# Fitting a helical minibinder to a mycobacterial ester cyclase

The site on this Mycobacterium ester cyclase is mostly β-strand surface, where aromatic and aliphatic side chains lie among charged ones. A helical binder has to cover the nonpolar patch while accommodating the charges around it.

Target sequence: MGTTQDSKALMWRITNEIWNEGRLELIDELIAEDLVDHVETPGLEGSGRSRYRASVEMARAAFPDYQNPLDFVFGEGAFAVSYGRGTGTHQGEFFRIPPTGRKIDVPTFGILRFENGQAVERWGLADNLAMLQQLGLMG

Starting binder: SAEELMARFFIGVAFRFEELKYEPEYKPFVESILKYRELFERHFNGEISLEELLEAFEEEDREDIREIMEAI

Binder helix 1 lies over target Tyr83, Phe109, Ile111 and Trp123, helix 2 over Phe74, Glu76 and Phe79, and helix 4 beside Lys8 and Phe72. All structures and changes in binding are computed, and none has been checked by measurement. Every substitution is in the binder, and each variant is compared with the running best.

## Phe9→Tyr and Arg16→Tyr

This variant ranks level with the starting design. Tyr9 keeps target Tyr83 and Phe109 but loses Val81, while Tyr16 trades a hydrogen bond to the target's Gly124 backbone for contact with Trp123. Neither substitution is kept.

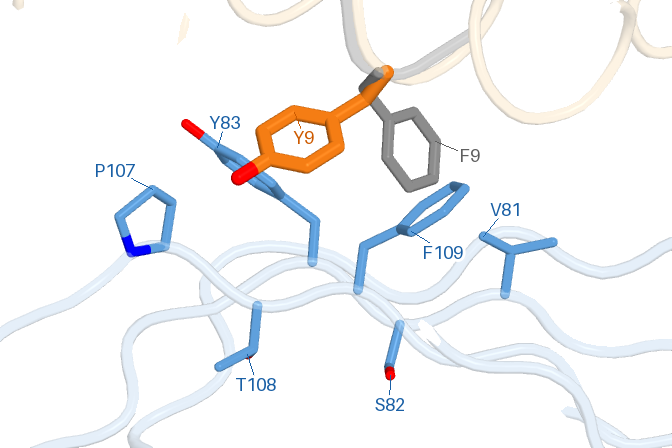
Phe9→Tyr near target Val81, Tyr83 and Phe109, with the old side chain gray, the new one orange and target residues blue. The close-ups each come from a single predicted structure, whose polar contacts are dashed; the text follows the consensus of the predictions, so the two can differ.

## Phe9→Gln and Asp64→Ser

The predicted effect is neutral. Gln9 still reaches target Tyr83 and Phe109, Ser64 only grazes the surface, and binder Val13 picks up Phe109. A ring at position 9 seems dispensable in this setting.

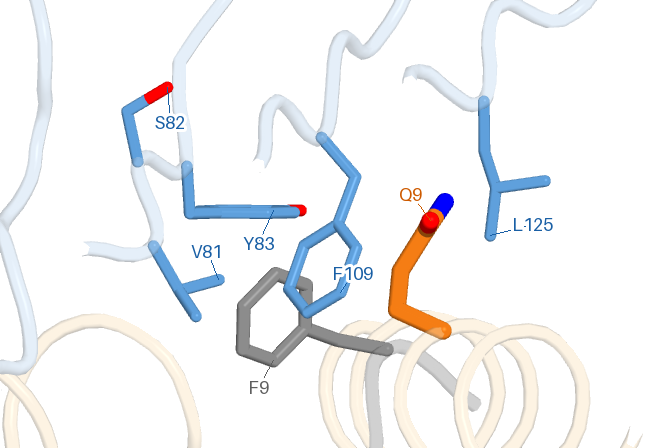
Phe9→Gln beside target Val81, Tyr83 and Phe109.

## Phe9→Leu and Tyr36→Gln

The variant is expected to be a weaker binder, and it cannot be placed reliably. Since position 9 tolerates other replacements, I suspect the loss of helix 2's Tyr36 ring from target Phe74, though the pairing leaves that open.

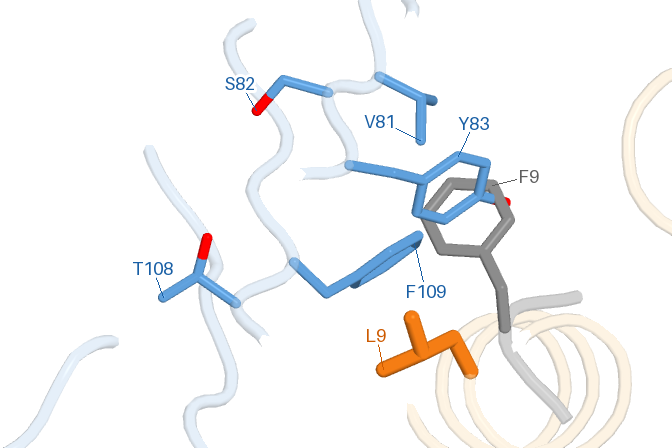
Phe9→Leu with target Val81, Tyr83 and Phe109.

## Asp64→Gly and Ile65→Trp

This pair ranks lower, with an uncertain binding mode. Glycine may loosen helix 4, or tryptophan may be too bulky where Ile65 rests against target Phe72.

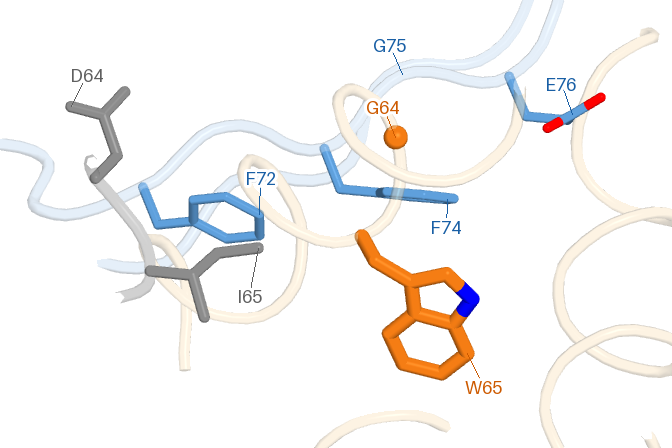
Ile65→Trp and Asp64→Gly, overlaid on the earlier pose near target Phe72 and Phe74.

## Phe29→Met and Glu60→Thr

The predicted effect is negative, and no dependable pose emerges. The pair removes both helix 2's Phe29 ring, which spans target Phe74, Glu76, Phe79, Val81 and Ile111, and the Glu60 carboxylate that hydrogen-bonds to target Gln5. Either loss could matter.

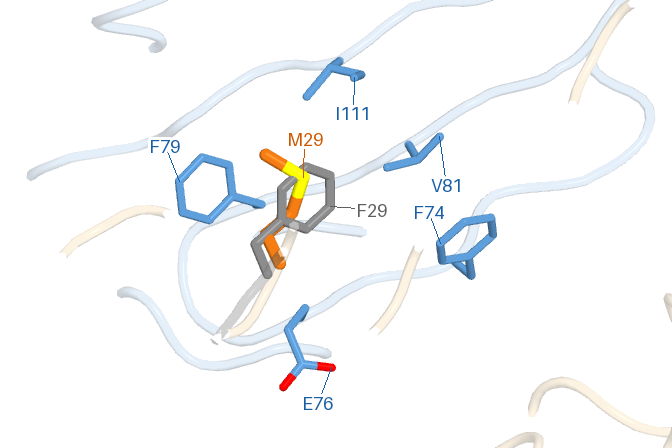
Phe29→Met among target Phe74, Phe79, Val81 and Ile111.

## Arg16→Met and Glu60→Arg

The ranking hardly moves. Met16 settles against target Trp123 and Arg60 against Thr4 and Gln5, each giving up a hydrogen bond. The new packing may simply offset those losses, and the starting design remains the running best.

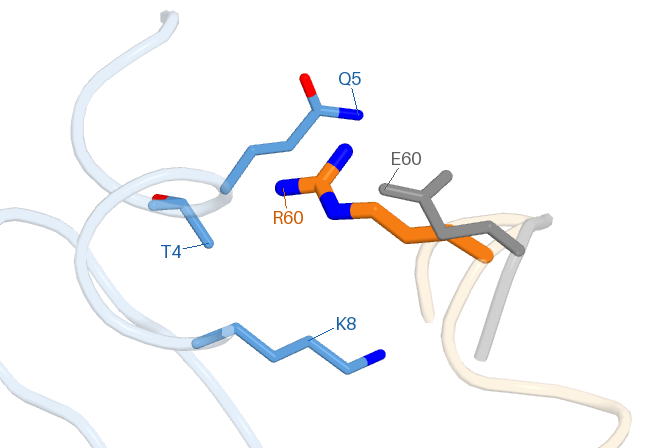
Glu60→Arg near target Thr4, Gln5 and Lys8.

## Val13→Ile and His43→Arg

These substitutions are predicted to boost binding, and the variant becomes the running best. Residue 13 in helix 1 still meets target Ile111, now with an extra carbon, and binder Ile68 gains target Tyr83. Position 43 makes no lasting target contact before or after, so fuller packing at 13 is a plausible but unisolated cause.

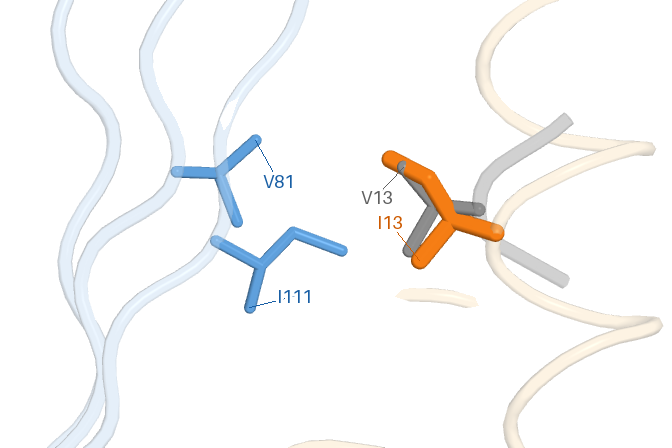
Val13→Ile beside target Val81 and Ile111.

## Glu25→Arg

The modelled interface deteriorates. Glu25, in a binder loop, forms a salt bridge with target Arg113; arginine breaks it and puts two positive charges together. That apparently outweighs moving an acid away from target Glu115.

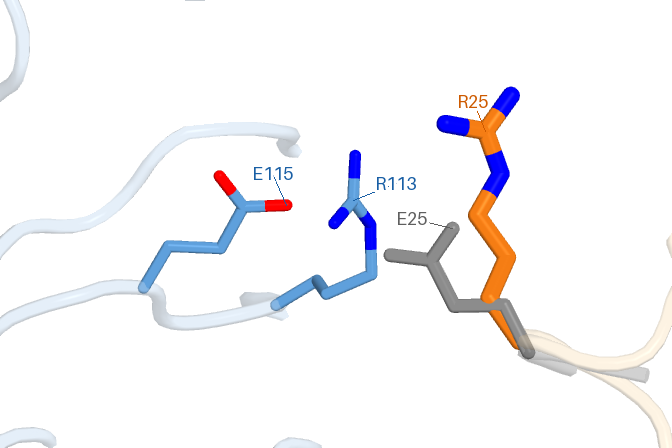
Glu25→Arg near target Arg113 and Glu115.

## Phe29→Ile and Asp64→Gln

This variant ranks below the running best. Ile29 keeps target Glu76 and Phe79 but loses Phe74, Val81 and Ile111, probably for lack of reach. Gln64 makes closer contact with target Phe72, without rescuing the pair.

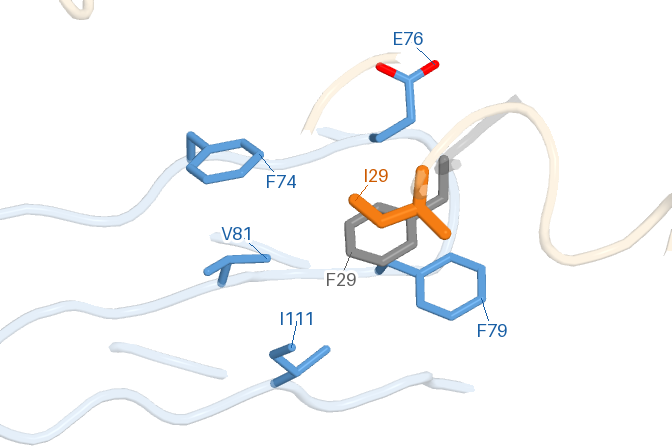
Phe29→Ile amid target Phe74, Glu76, Phe79, Val81 and Ile111.

## Phe9→Tyr and Tyr36→Asp

The variant is expected to be a much weaker binder, and its placement is unreliable. Tyr9 was tolerated earlier, so suspicion falls on Asp36, which offers target Phe74 a short, charged side chain in place of a ring.

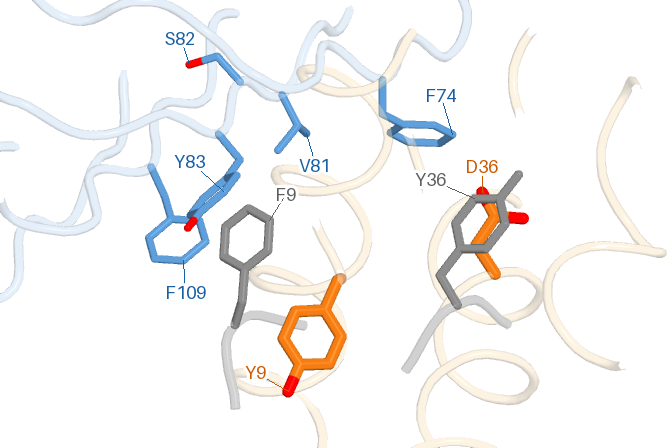
Phe9→Tyr and Tyr36→Asp, overlaid on the earlier pose near target Phe74 and Phe109.

## Phe57→Ile

Predicted binding is essentially unchanged, and Phe57 stays. Neither side chain at this loop position holds a target contact. The binder adopts a different pose, which the contacts do not explain.

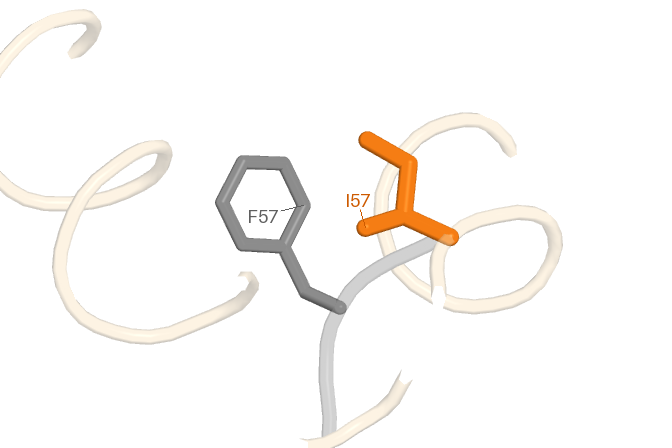
Phe57→Ile, with the old binder overlaid on the new pose and no target residue near enough to draw.

## Pro28→Glu and Phe29→Gln

This pair ranks about even and is not adopted. Glu28 sits clear of the target, while Gln29 loses target Phe74, Val81 and Ile111 but hydrogen-bonds to the Ala78 backbone. The pose shifts, breaking the Glu25 salt bridge and bringing binder Phe17 and Leu20 onto target Phe79, which may compensate for the missing ring.

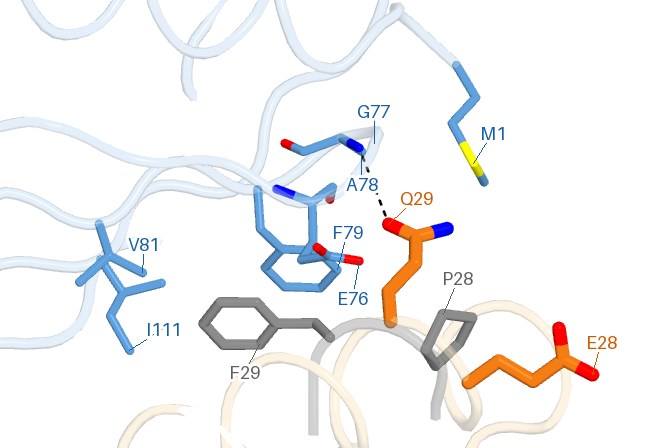
Phe29→Gln and Pro28→Glu near target Glu76, Ala78 and Phe79.

## Ser32→Met

The predicted effect is strongly negative, with no trustworthy pose. Ser32 in helix 2 hydrogen-bonds to target Glu76. Methionine has no hydroxyl to donate that bond and probably crowds the spot as well.

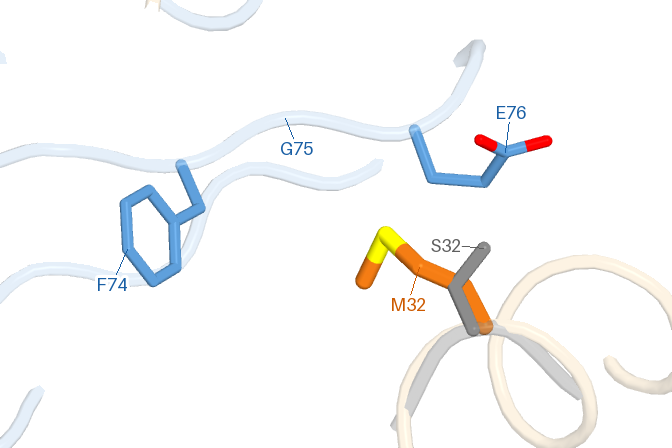
Ser32→Met beside target Phe74, Gly75 and Glu76.

## Tyr26→Phe

Removing this hydroxyl is predicted to diminish binding. The helix 2 ring still lies against target Phe79 and Trp123, but the hydrogen bond to Glu121 disappears, which points to that bond as a real contributor in the model.

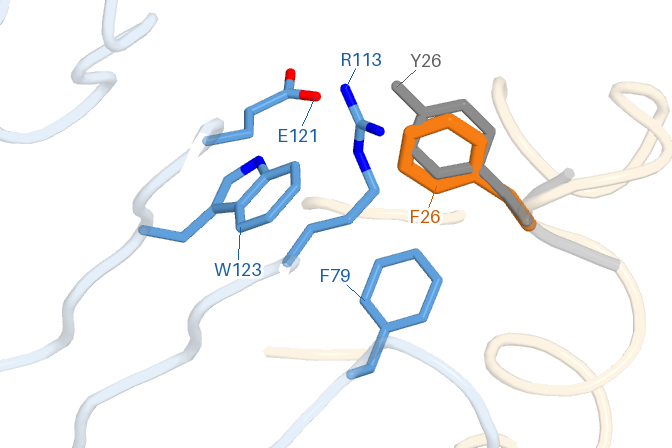
Tyr26→Phe among target Phe79, Glu121 and Trp123.

## Ile68→Val

The modelled interface improves greatly, and this becomes the running best. Val68 in helix 4 touches the same target residues, Asp71, Phe72 and Tyr83, while binder Phe10 and Phe57 gain target Phe74. The smaller side chain may let the binder seat more snugly; the local contacts alone do not explain so large a gain.

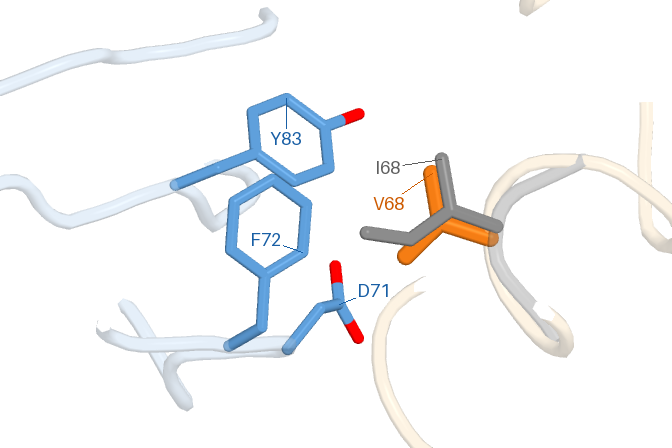
Ile68→Val against target Asp71, Phe72 and Tyr83.

## Phe9→Leu and Phe29→Tyr

The variant ranks far lower. Tyr29 leaves target Val81 and Ile111 for Met1 and Gly77, perhaps because its hydroxyl suits that nonpolar patch poorly. Leu9 moves from target Val81 toward Pro107, Leu125 and Ala126, and binder Phe10 loses Phe74. The two effects cannot be separated.

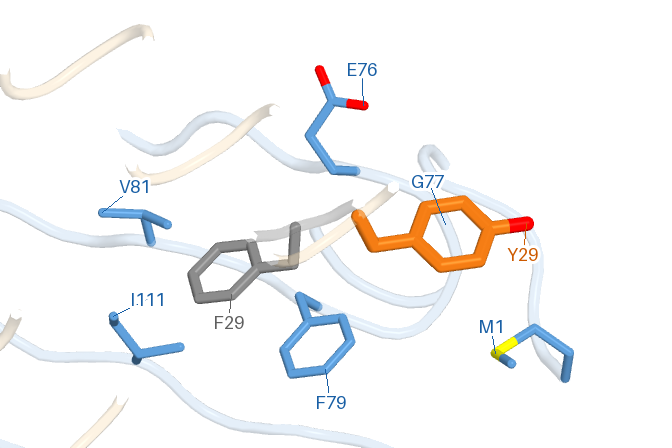
Phe29→Tyr near target Met1, Gly77, Val81 and Ile111.

## Glu25→Ile and Pro28→Thr

Together these are predicted to diminish binding. Ile25 lies against target Arg113 and Thr28 against Glu76, but binder Leu5 loses target Tyr83. Glu25 only skims Arg113 in the running best, so a lost charge attraction is a tentative explanation.

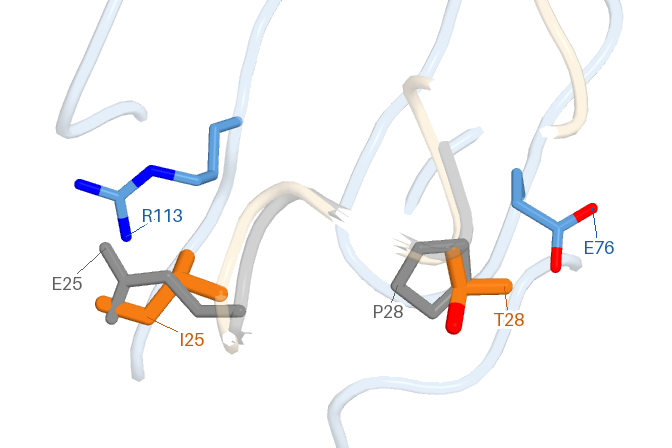
Glu25→Ile and Pro28→Thr beside target Arg113 and Glu76.

## Arg16→Met and Asp61→Glu

This variant is expected to be a stronger binder and takes over as the running best. Met16 turns a glancing contact with target Trp123 into firm packing. The longer Glu61 keeps the salt bridge to target Lys8 and adds packing against Lys8 and Phe74. Met16 appeared earlier in a neutral pair, which hints at Glu61 as the contributor without isolating it.

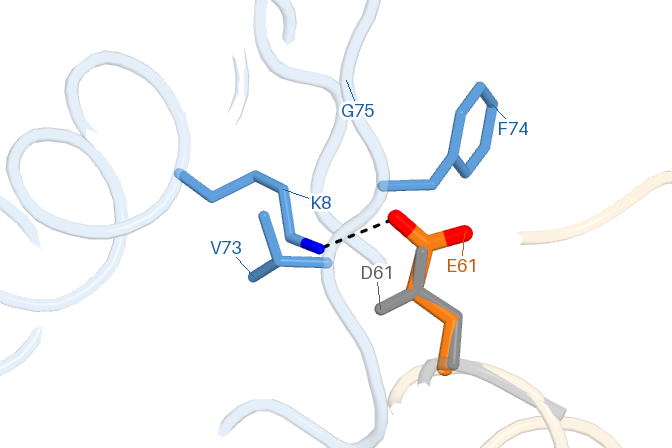
Asp61→Glu near target Lys8 and Phe74.

## Phe10→Tyr and Tyr36→Trp

The modelled interface deteriorates sharply. Both new rings still meet target Phe74, but binder Ile33 loses that contact and Asp64 loses target Phe72. Extra bulk around Phe74 may displace neighbours, though either substitution could be responsible.

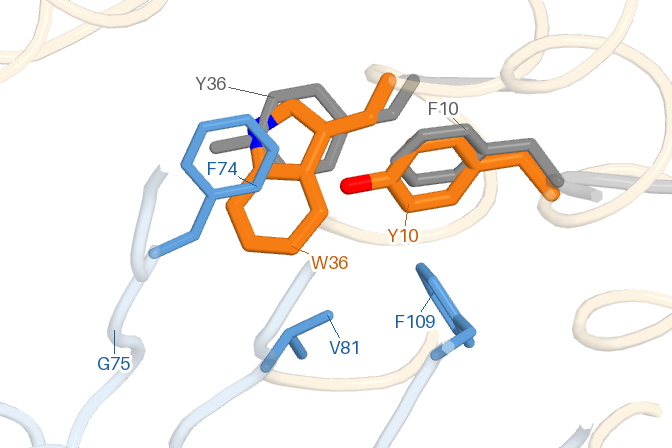
Phe10→Tyr and Tyr36→Trp around target Phe74 and Phe109.

## The resulting design

The best design carries Val13→Ile, Arg16→Met, His43→Arg, Asp61→Glu and Ile68→Val. It ranks far above the start, with a confidently predicted interface.

Final binder: SAEELMARFFIGIAFMFEELKYEPEYKPFVESILKYRELFERRFNGEISLEELLEAFEEEEREDIREVMEAI

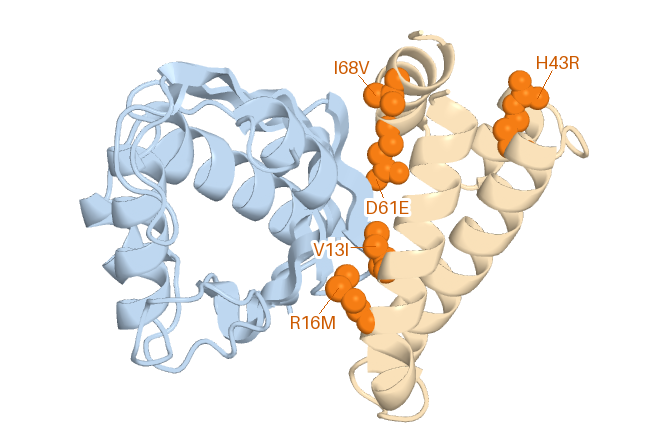
The final complex, with the target pale blue, the binder pale orange and side chains changed from the start as orange spheres.

## What this target wants

The predictions favor close-fitting hydrophobic cover. Binder Phe10, Ile33, Tyr36 and Phe57 surround target Phe74; Ile13, Met16 and Phe17 cover the stretch from Phe109 and Ile111 to Trp123; and Phe29 spans Phe79, Val81 and Ile111. Beside target Phe72 and Tyr83, position 68 does much better with valine than isoleucine. Position 9 is more forgiving, although both leucine variants rank lower.

At the edges, the predictions favor matched polar partners: binder Ser32 for target Glu76, Tyr26 for Glu121, Glu25 for Arg113 and Glu61 for Lys8.

They argue against a positive charge at 25, methionine at 32 and removing the hydroxyl at 26. Replacing Tyr36 or Phe29 also looks risky, on evidence from paired substitutions only: every Tyr36 replacement ranks lower, and Phe29 is matched only by glutamine in a shifted pose.